Interviewer: How does a small helical binder cover an exposed patch of nonpolar side chains while accommodating the charged and polar groups around it? That is the problem posed by this site on a response regulator from Oceanospirillales.

The target sequence is MSTKAESCVFLLENDKDIMDSVNQLCEEQGEVDLHCFSSWEELQTSLTNRSPRCLILSQENSSQSMVKRITDITRTYATIPVIVLGLQQDLMGAVASIQAGAIDYIEKPSFAGRLAQHIAALAS

The starting minibinder, 64 residues long, is SRRRRELEREGMEVFRQELDEQLRAIAEARRRSPEALREARREFARVLDALYAYFGRRFEEADQ

Folding the sequences together gives this model.
Amino acid sequence: MSTKAESCVFLLENDKDIMDSVNQLCEEQGEVDLHCFSSWEELQTSLTNRSPRCLILSQENSSQSMVKRITDITRTYATIPVIVLGLQQDLMGAVASIQAGAIDYIEKPSFAGRLAQHIAALAS
Amino acid sequence: SRRRRELEREGMEVFRQELDEQLRAIAEARRRSPEALREARREFARVLDALYAYFGRRFEEADQ
């Protein structure tokens, strides 16, 4: 993909508190726009039109669908880094997410500090 | 079980430490060369496979 990535971040999440937390981190960086999606399908459609600097996938349920989503993204959009906000103490899911191509797995709910480091790295 | 939950806590601590080490190694390798980066990613894959196998077995043993 030779298209220059935009200064935006895509987030797959349904929980407003989590969306607000991630949005605050993006605002603190400045020049980073957050686009939230509650539907995997809507997010995938948007990827055909825009190239985010980073994709944050928040895990709600079993790790099986997360691993497939990561795999599909990394195969189709190899240059977009994927970060998982994952379930607590789901070791096998965490390892599998990284094996599928995610660059980090951060347990909810205490993700803000670590996620901020990733977002800051995008801005530089 | 309590044993299963303790193993999961232990495993997540190991995973976090190991992931952080490997991410730093990859970042350093990326600055050196494409070859160094490929080697670091192969090592990372081996480490992840080892964690998966070890803890997968330990979970099965704890569930018996």

Designer: The binder lays two helices against the target's Leu91, Met92, Ala94, Val95 and Ile98, with its first helix also reaching the strand from Asp104 to Glu107 and nearby Arg114. All structures and effects here are computed predictions about the interface, not measurements. Each mutant is compared with the parent, the best design so far.

Interviewer: Does changing the binder's Leu19 to Val, in the first helix, cost us any binding?

Designer: No, it is predicted to gain binding. Both side chains pack against the target's Ile98, so the smaller one keeps that nonpolar contact, though this doesn't explain the gain. Val19 is carried forward.

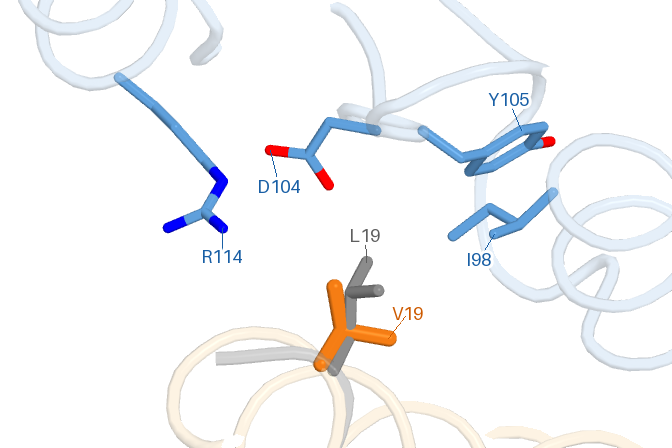
Leu19 to Val near the target's Ile98, Asp104, Tyr105 and Arg114, with the old side chain gray, the new one orange and target residues blue. Here and below, any dashes link polar atoms that lie close in one sampled model; some don't hold up in repeat predictions, and the text doesn't count them.

Interviewer: Consider Arg9 to Asn with Leu48 to Val, one in each helix. Do they raise, lower or preserve binding?

Designer: They lower predicted binding sharply, leaving no reliable placement for the binder. In the parent, Arg9 rests against the target's Gln89, and Leu48 against its Val95, Ile98 and Gln99. Both replacements are shorter and may fall out of reach.

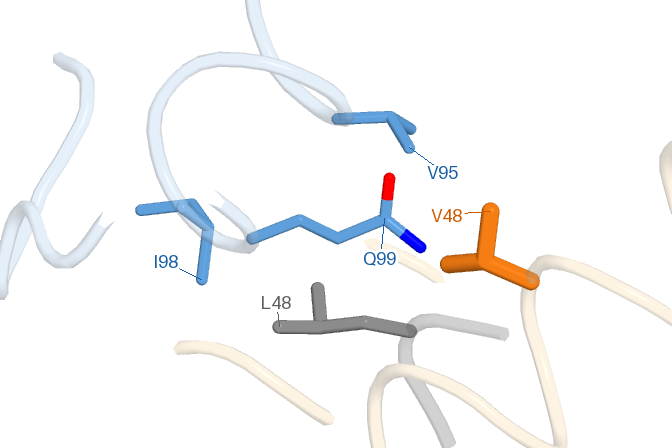
Leu48 to Val beside the target's Val95, Ile98 and Gln99.

Interviewer: What would you expect from Glu8 to Leu with Val19 to Trp?

Designer: Probably much weaker binding; the model finds no convincing complex. Glu8 lies against the target's Gln89 and hydrogen-bonds to its Leu91 backbone, which a leucine side chain cannot do. Tryptophan may also crowd the target's Ile98. Either could be responsible.

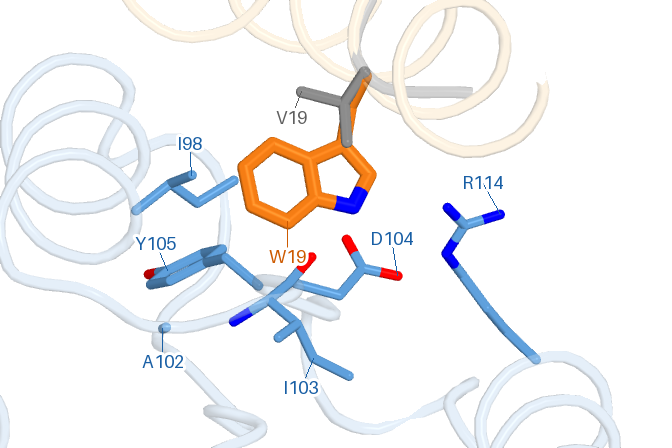
Val19 to Trp, overlaid on the parent's pose, near the target's Ile98, Asp104 and Tyr105.

Interviewer: Is there a cost to Phe44 to Leu, in the second helix?

Designer: Yes, a large predicted loss, and the binder's position becomes uncertain. Phe44 packs against the target's Ile98. Leucine is also nonpolar, so the ring's size or shape seems to matter, for that contact or for the binder's own fold.

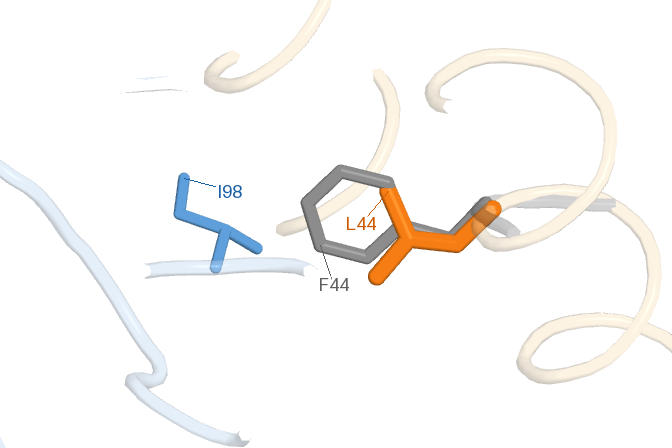
Phe44 to Leu, overlaid on the parent's pose, beside the target's Ile98.

Interviewer: Take Arg5 to Glu with Arg16 to His. Is binding raised, lowered or preserved?

Designer: Roughly preserved, in the prediction. Position 5 only grazes the target's Gln89 either way. Arg16 makes a salt bridge to the target's Asp104 and a hydrogen bond to its Tyr105 backbone, but presses against its like-charged Arg114. His16 instead hydrogen-bonds to the target's Glu107, while Val19 leaves Ile98. Gains and losses may cancel, and the parent stays.

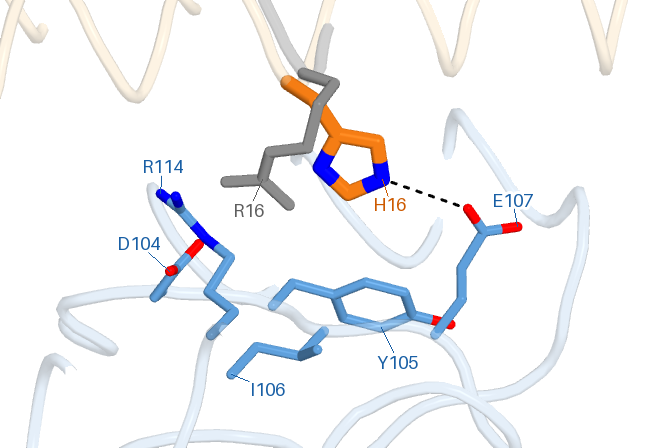
Arg16 to His near the target's Asp104, Tyr105, Glu107 and Arg114.

Interviewer: What should Glu8 to Val with Gly11 to Asp do?

Designer: Probably weaken binding greatly, with no dependable pose. Valine cannot make Glu8's hydrogen bond to the target's backbone. Gly11 only brushes the target's Leu91, and aspartate would add bulk and charge beside that nonpolar residue, not far from its acidic Asp90.

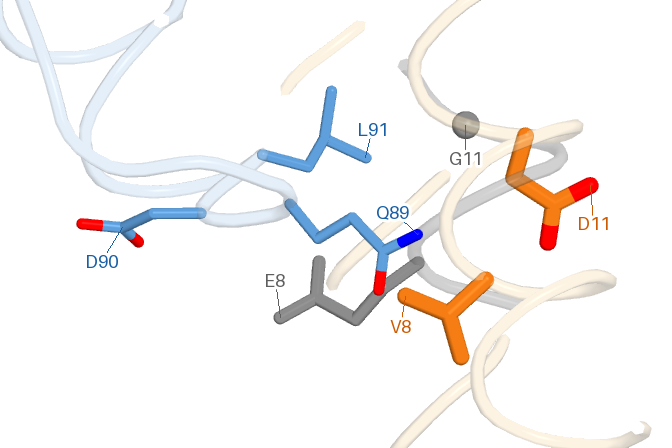
Glu8 to Val and Gly11 to Asp, overlaid on the parent's pose, by the target's Gln89, Asp90 and Leu91.

Interviewer: Do Met12 to Gln and Phe59 to Tyr cost us anything?

Designer: Yes, predicted binding falls steeply and the arrangement becomes unclear. Met12 contacts the target's Gln89, Leu91, Ala94 and Glu107, while Phe59 covers its Leu91 and Met92. Both mutations bring polar groups to Leu91, which plausibly prefers nonpolar neighbors.

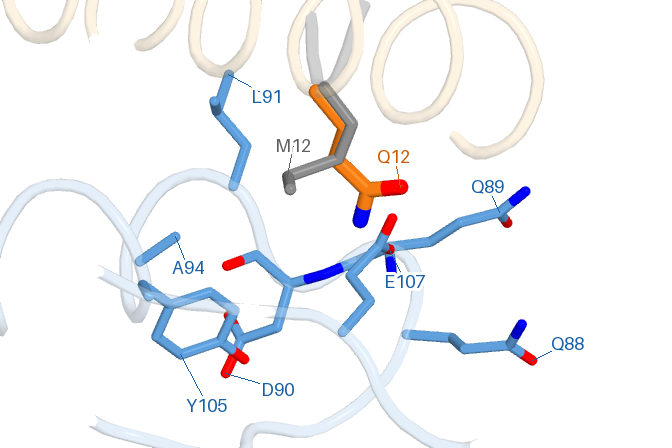
Met12 to Gln, overlaid on the parent's pose, among the target's Gln89, Leu91, Ala94 and Glu107.

Interviewer: Consider Leu48 to Glu with Asp49 to Glu. Which way does binding go?

Designer: Far down, in the model. Of Leu48's three target partners, Glu48 keeps only Ile98, bringing charge against a nonpolar surface. Glu49 loses Asp49's hydrogen bond to the target's Gln99. The binder's Tyr52 gains contact with Gln99, but its Glu8 slips off Gln89 and its Val19 off Ile98.

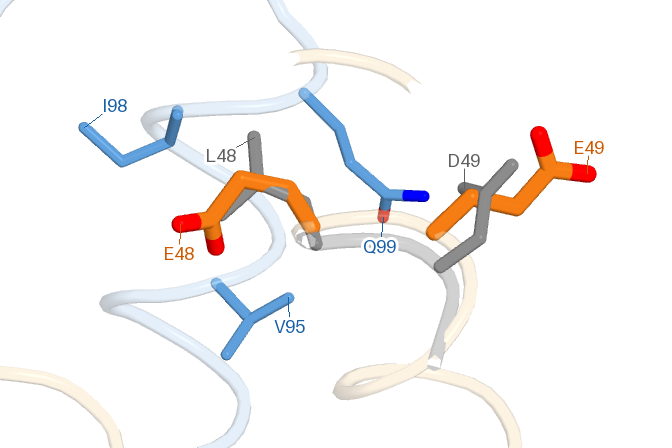
Leu48 to Glu and Asp49 to Glu beside the target's Val95, Ile98 and Gln99.

Interviewer: What do you expect of Arg9 to Leu with Arg16 to Lys?

Designer: Probably much weaker binding, as no trustworthy pose emerges. Leucine may not replace Arg9 against the target's polar Gln89. Lysine keeps the charge at position 16 but lacks the branched tip with which arginine can engage the target's Asp104 and Tyr105 together.

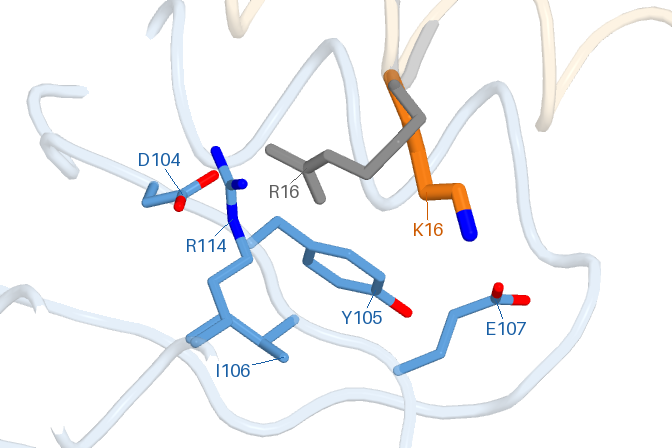
Arg16 to Lys, overlaid on the parent's pose, near the target's Asp104, Tyr105 and Arg114.

Interviewer: Does Arg9 to Val alone carry a cost?

Designer: Yes, a large one is predicted. Val9 has no lasting contact with the target, so the Gln89 contact goes. The binder's Phe15 also leaves the target's Tyr105, and its Val19 leaves Ile98. Arginine's reach or helix-forming tendency may help seat the first helix, so losing it could contribute to both earlier position 9 results.

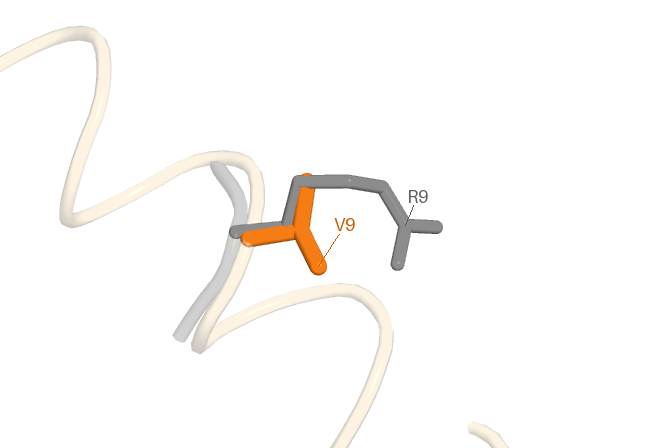
Arg9 to Val, with the parent overlaid on the mutant's pose and no target residue close enough to draw.

Interviewer: Consider Leu48 to Phe with Phe55 to Asp. Up, down or unchanged?

Designer: Predicted binding drops heavily, without a credible complex. A ring may fit poorly in Leu48's place against the target's Val95 and Ile98, and aspartate replaces Phe55's nonpolar cover on the target's Leu91 with a charge.

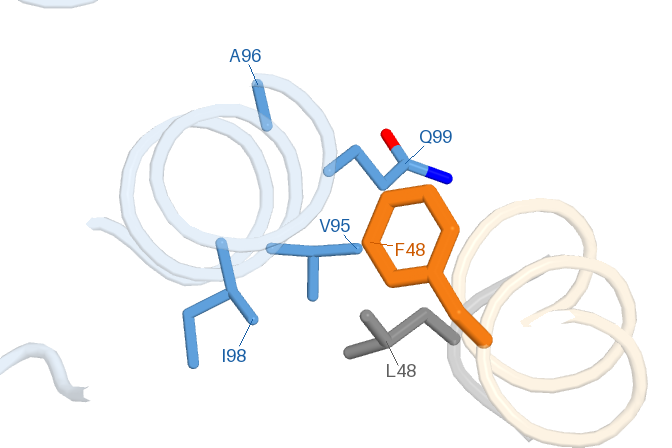
Leu48 to Phe, overlaid on the parent's pose, beside the target's Val95, Ile98 and Gln99.

Interviewer: What would Leu48 to Asn with Leu51 to Lys do?

Designer: Probably weaken binding a great deal. Asn48 touches the target's Ile98 and hydrogen-bonds to its Val95 backbone, but loses packing on Val95 and Gln99. Position 51 only skims Val95 either way. The binder's Tyr52 picks up the target's Ala96 and Gln99, while Glu8 and Val19 lose packing contacts. A new hydrogen bond apparently cannot repay the lost nonpolar fit.

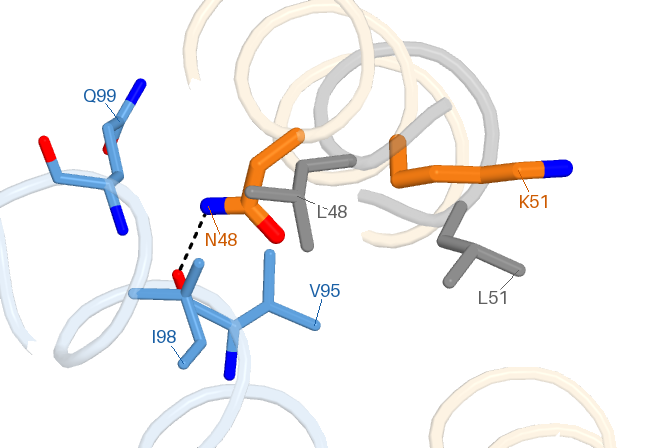
Leu48 to Asn and Leu51 to Lys by the target's Val95, Ile98 and Gln99.

Interviewer: Do we lose anything with Gln22 to Arg and Leu23 to Phe?

Designer: Yes, predicted binding is lower, though less drastically. Position 22 makes no consistent target contact in either form. Phe23 packs against the target's Ile103 and Asp104, which Leu23 only grazes, but Val19 loses Ile98. The ring may prop the helix away.

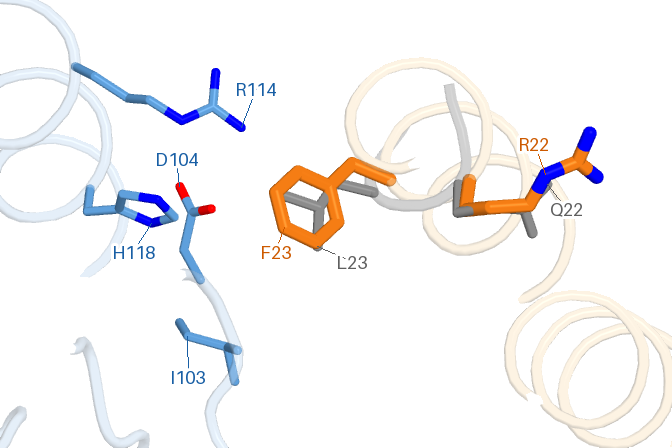
Gln22 to Arg and Leu23 to Phe near the target's Ile103, Asp104, Arg114 and His118.

Interviewer: Consider Phe15 to Leu with Tyr52 to Arg. Is binding raised, lowered or preserved?

Designer: Raised, by prediction. Leu15 keeps the target's Leu91, Ala94, Val95 and Ile98, giving up only Tyr105. Arg52 retains tyrosine's packing on the target's Met92 and Val95 and adds a hydrogen bond to Gln99, as suits a long chain with a polar tip.

Elsewhere, the binder's Val19 gains the target's Asp104 and its Leu51 gains Leu91. Its Met12 loses Gln89, and Arg16 loses both its salt bridge and its backbone hydrogen bond. The credit can't be divided, and both mutations enter the parent.

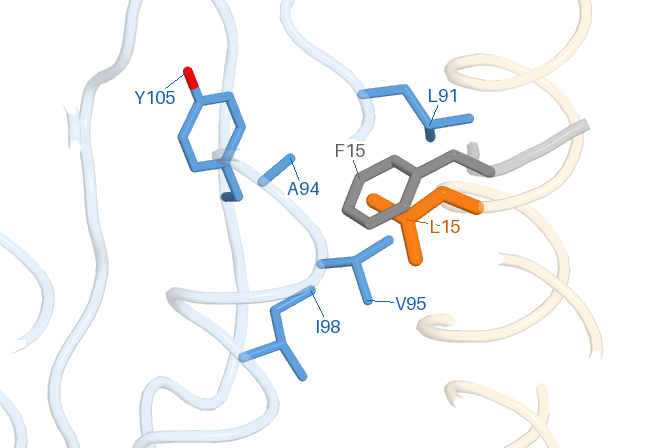
Phe15 to Leu among the target's Leu91, Ala94, Val95, Ile98 and Tyr105.

Interviewer: What do you expect from Leu15 to Asn with Leu48 to Phe?

Designer: Probably far weaker binding, with no settled pose. Asparagine puts an amide amid Leu15's four nonpolar target partners. Phenylalanine may again be too bulky, at a position now touching the target's Ile98 and Gln99.

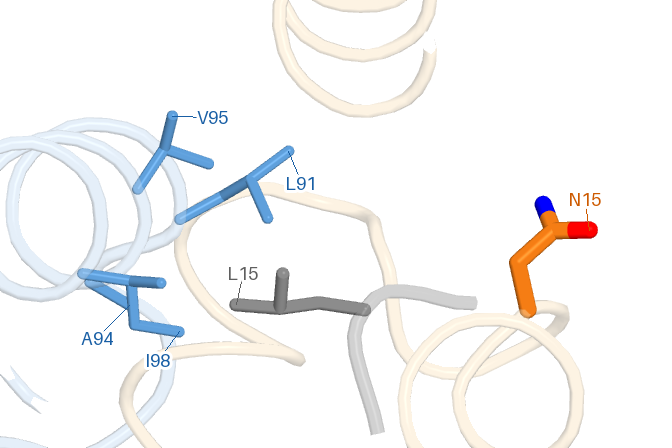
Leu15 to Asn, overlaid on the parent's pose, among the target's Leu91, Ala94, Val95 and Ile98.

Interviewer: Do Asp20 to Gln and Asp49 to Pro cost us binding?

Designer: Yes, a great deal in the model, which cannot place the binder reliably. Neutral glutamine cannot make Asp20's salt bridge with the target's Arg114. Proline cannot make Asp49's hydrogen bond to the target's Gln99, and may kink the second helix.

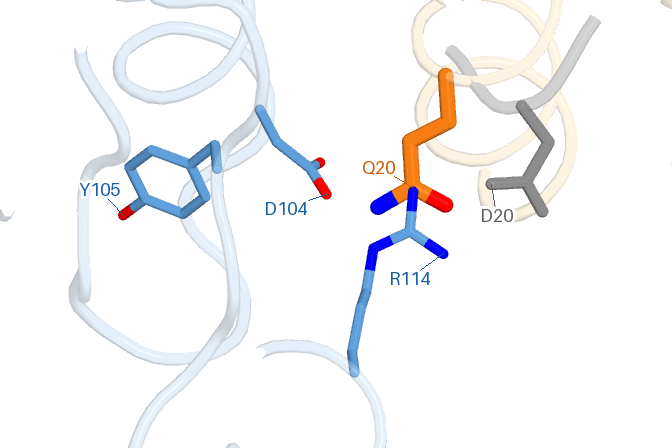
Asp20 to Gln, overlaid on the parent's pose, near the target's Asp104, Tyr105 and Arg114.

Interviewer: Take Glu43 to Arg, in the second helix. Up, down or unchanged?

Designer: Sharply down in the prediction, and the pose is uncertain. Glu43 has no persistent contact with the target, so the contacts don't explain it. The charge reversal might disturb the binder itself.

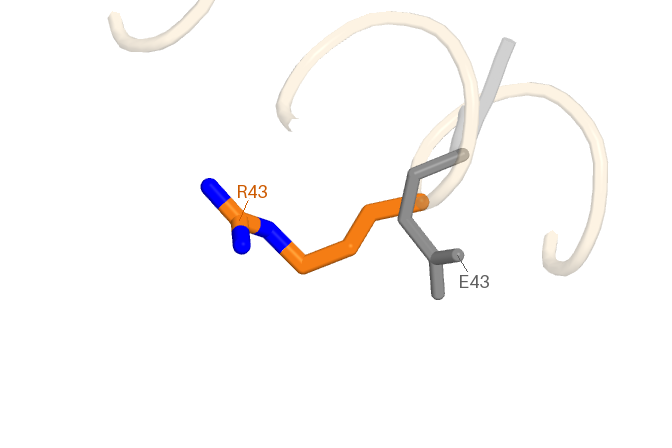
Glu43 to Arg, overlaid on the parent's pose, with no target residue close enough to draw.

Interviewer: What should Met12 to Gln with Arg16 to Glu do?

Designer: Probably weaken binding greatly. Gln12 keeps the target's Leu91 and Glu107 but loses Ala94 and Tyr105. Glu16 removes the repulsion with the target's Arg114, yet hardly reaches it and forms no salt bridge. The binder's Leu23 and Leu48 gain contacts, while Val19 and Arg52 lose some. Complementary charge seems of little use without the right geometry.

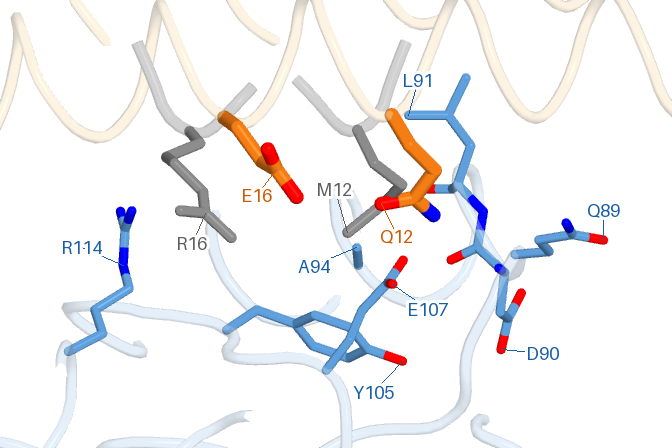
Met12 to Gln and Arg16 to Glu near the target's Leu91, Ala94, Tyr105, Glu107 and Arg114.

Interviewer: Do Arg16 to His and Ile26 to Lys cost us anything?

Designer: No, they are predicted to gain binding. His16 still packs against the target's Arg114, without arginine's like charge, and restores the hydrogen bond to its Tyr105 backbone. Lys26 just brushes the target's Ile103, where Ile26 had no regular contact, and the binder's Arg5 settles against Gln89. Unlike in the earlier histidine mutant, Arg16 has no salt bridge left to lose, which may explain the difference, though the accompanying mutation differs too. Both are kept.

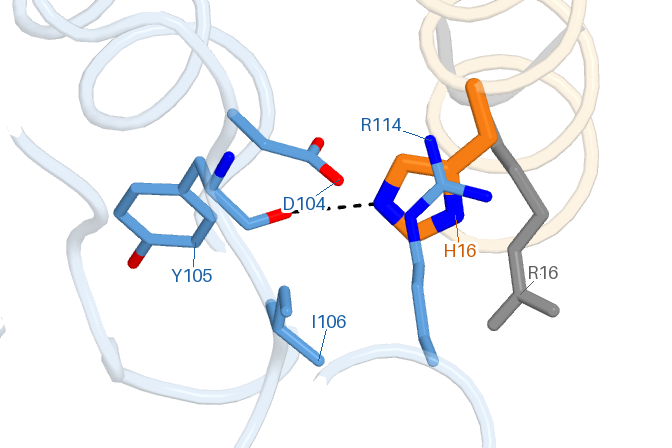
Arg16 to His near the target's Asp104, Tyr105, Ile106 and Arg114.

Interviewer: Which design comes out best overall?

Designer: That one, combining Phe15 to Leu, Arg16 to His, Leu19 to Val, Ile26 to Lys and Tyr52 to Arg. It is predicted to bind far better than the start, with a confidently modelled interface.

Its sequence is SRRRRELEREGMEVLHQEVDEQLRAKAEARRRSPEALREARREFARVLDALRAYFGRRFEEADQ

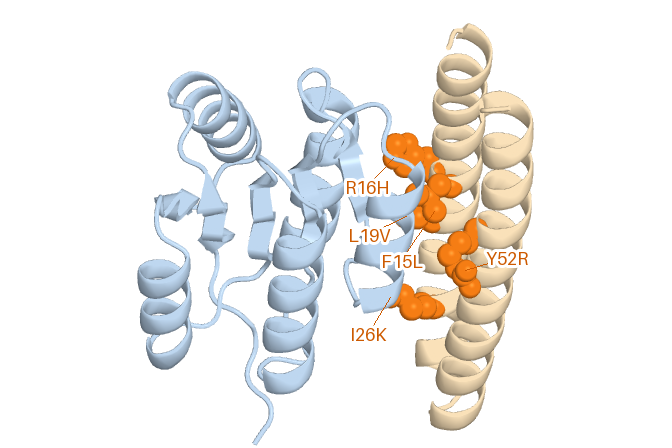
The whole final complex, with the target pale blue, the binder pale orange and side chains that differ from the start as orange spheres.

Interviewer: So what does this target want from a binder?

Designer: The predictions favor well-fitted nonpolar cover for its Leu91, Met92, Ala94, Val95 and Ile98, supplied by the binder's Met12, Leu15, Phe44, Leu48, Leu51, Phe55 and Phe59. Bigger isn't automatically better: valine serves at 19 and leucine at 15, while 44 prefers its ring to leucine.

Around that center, they favor polar partners: the binder's Glu8 and His16 for the target's backbone at Leu91 and Tyr105, Asp20 for its Arg114, and Asp49 for its Gln99. Arg52 offers a long chain against the target's Met92, though its hydrogen bond is absent from the final model.

They argue against polar or charged replacements at the binder's 12, 15, 48 and 55, added bulk at 19, 23 and 48, and proline within a helix, although that evidence comes from paired mutations. Single mutations warn against shortening Arg9 to valine or reversing Glu43's charge, even though neither is a steady contact in the final interface.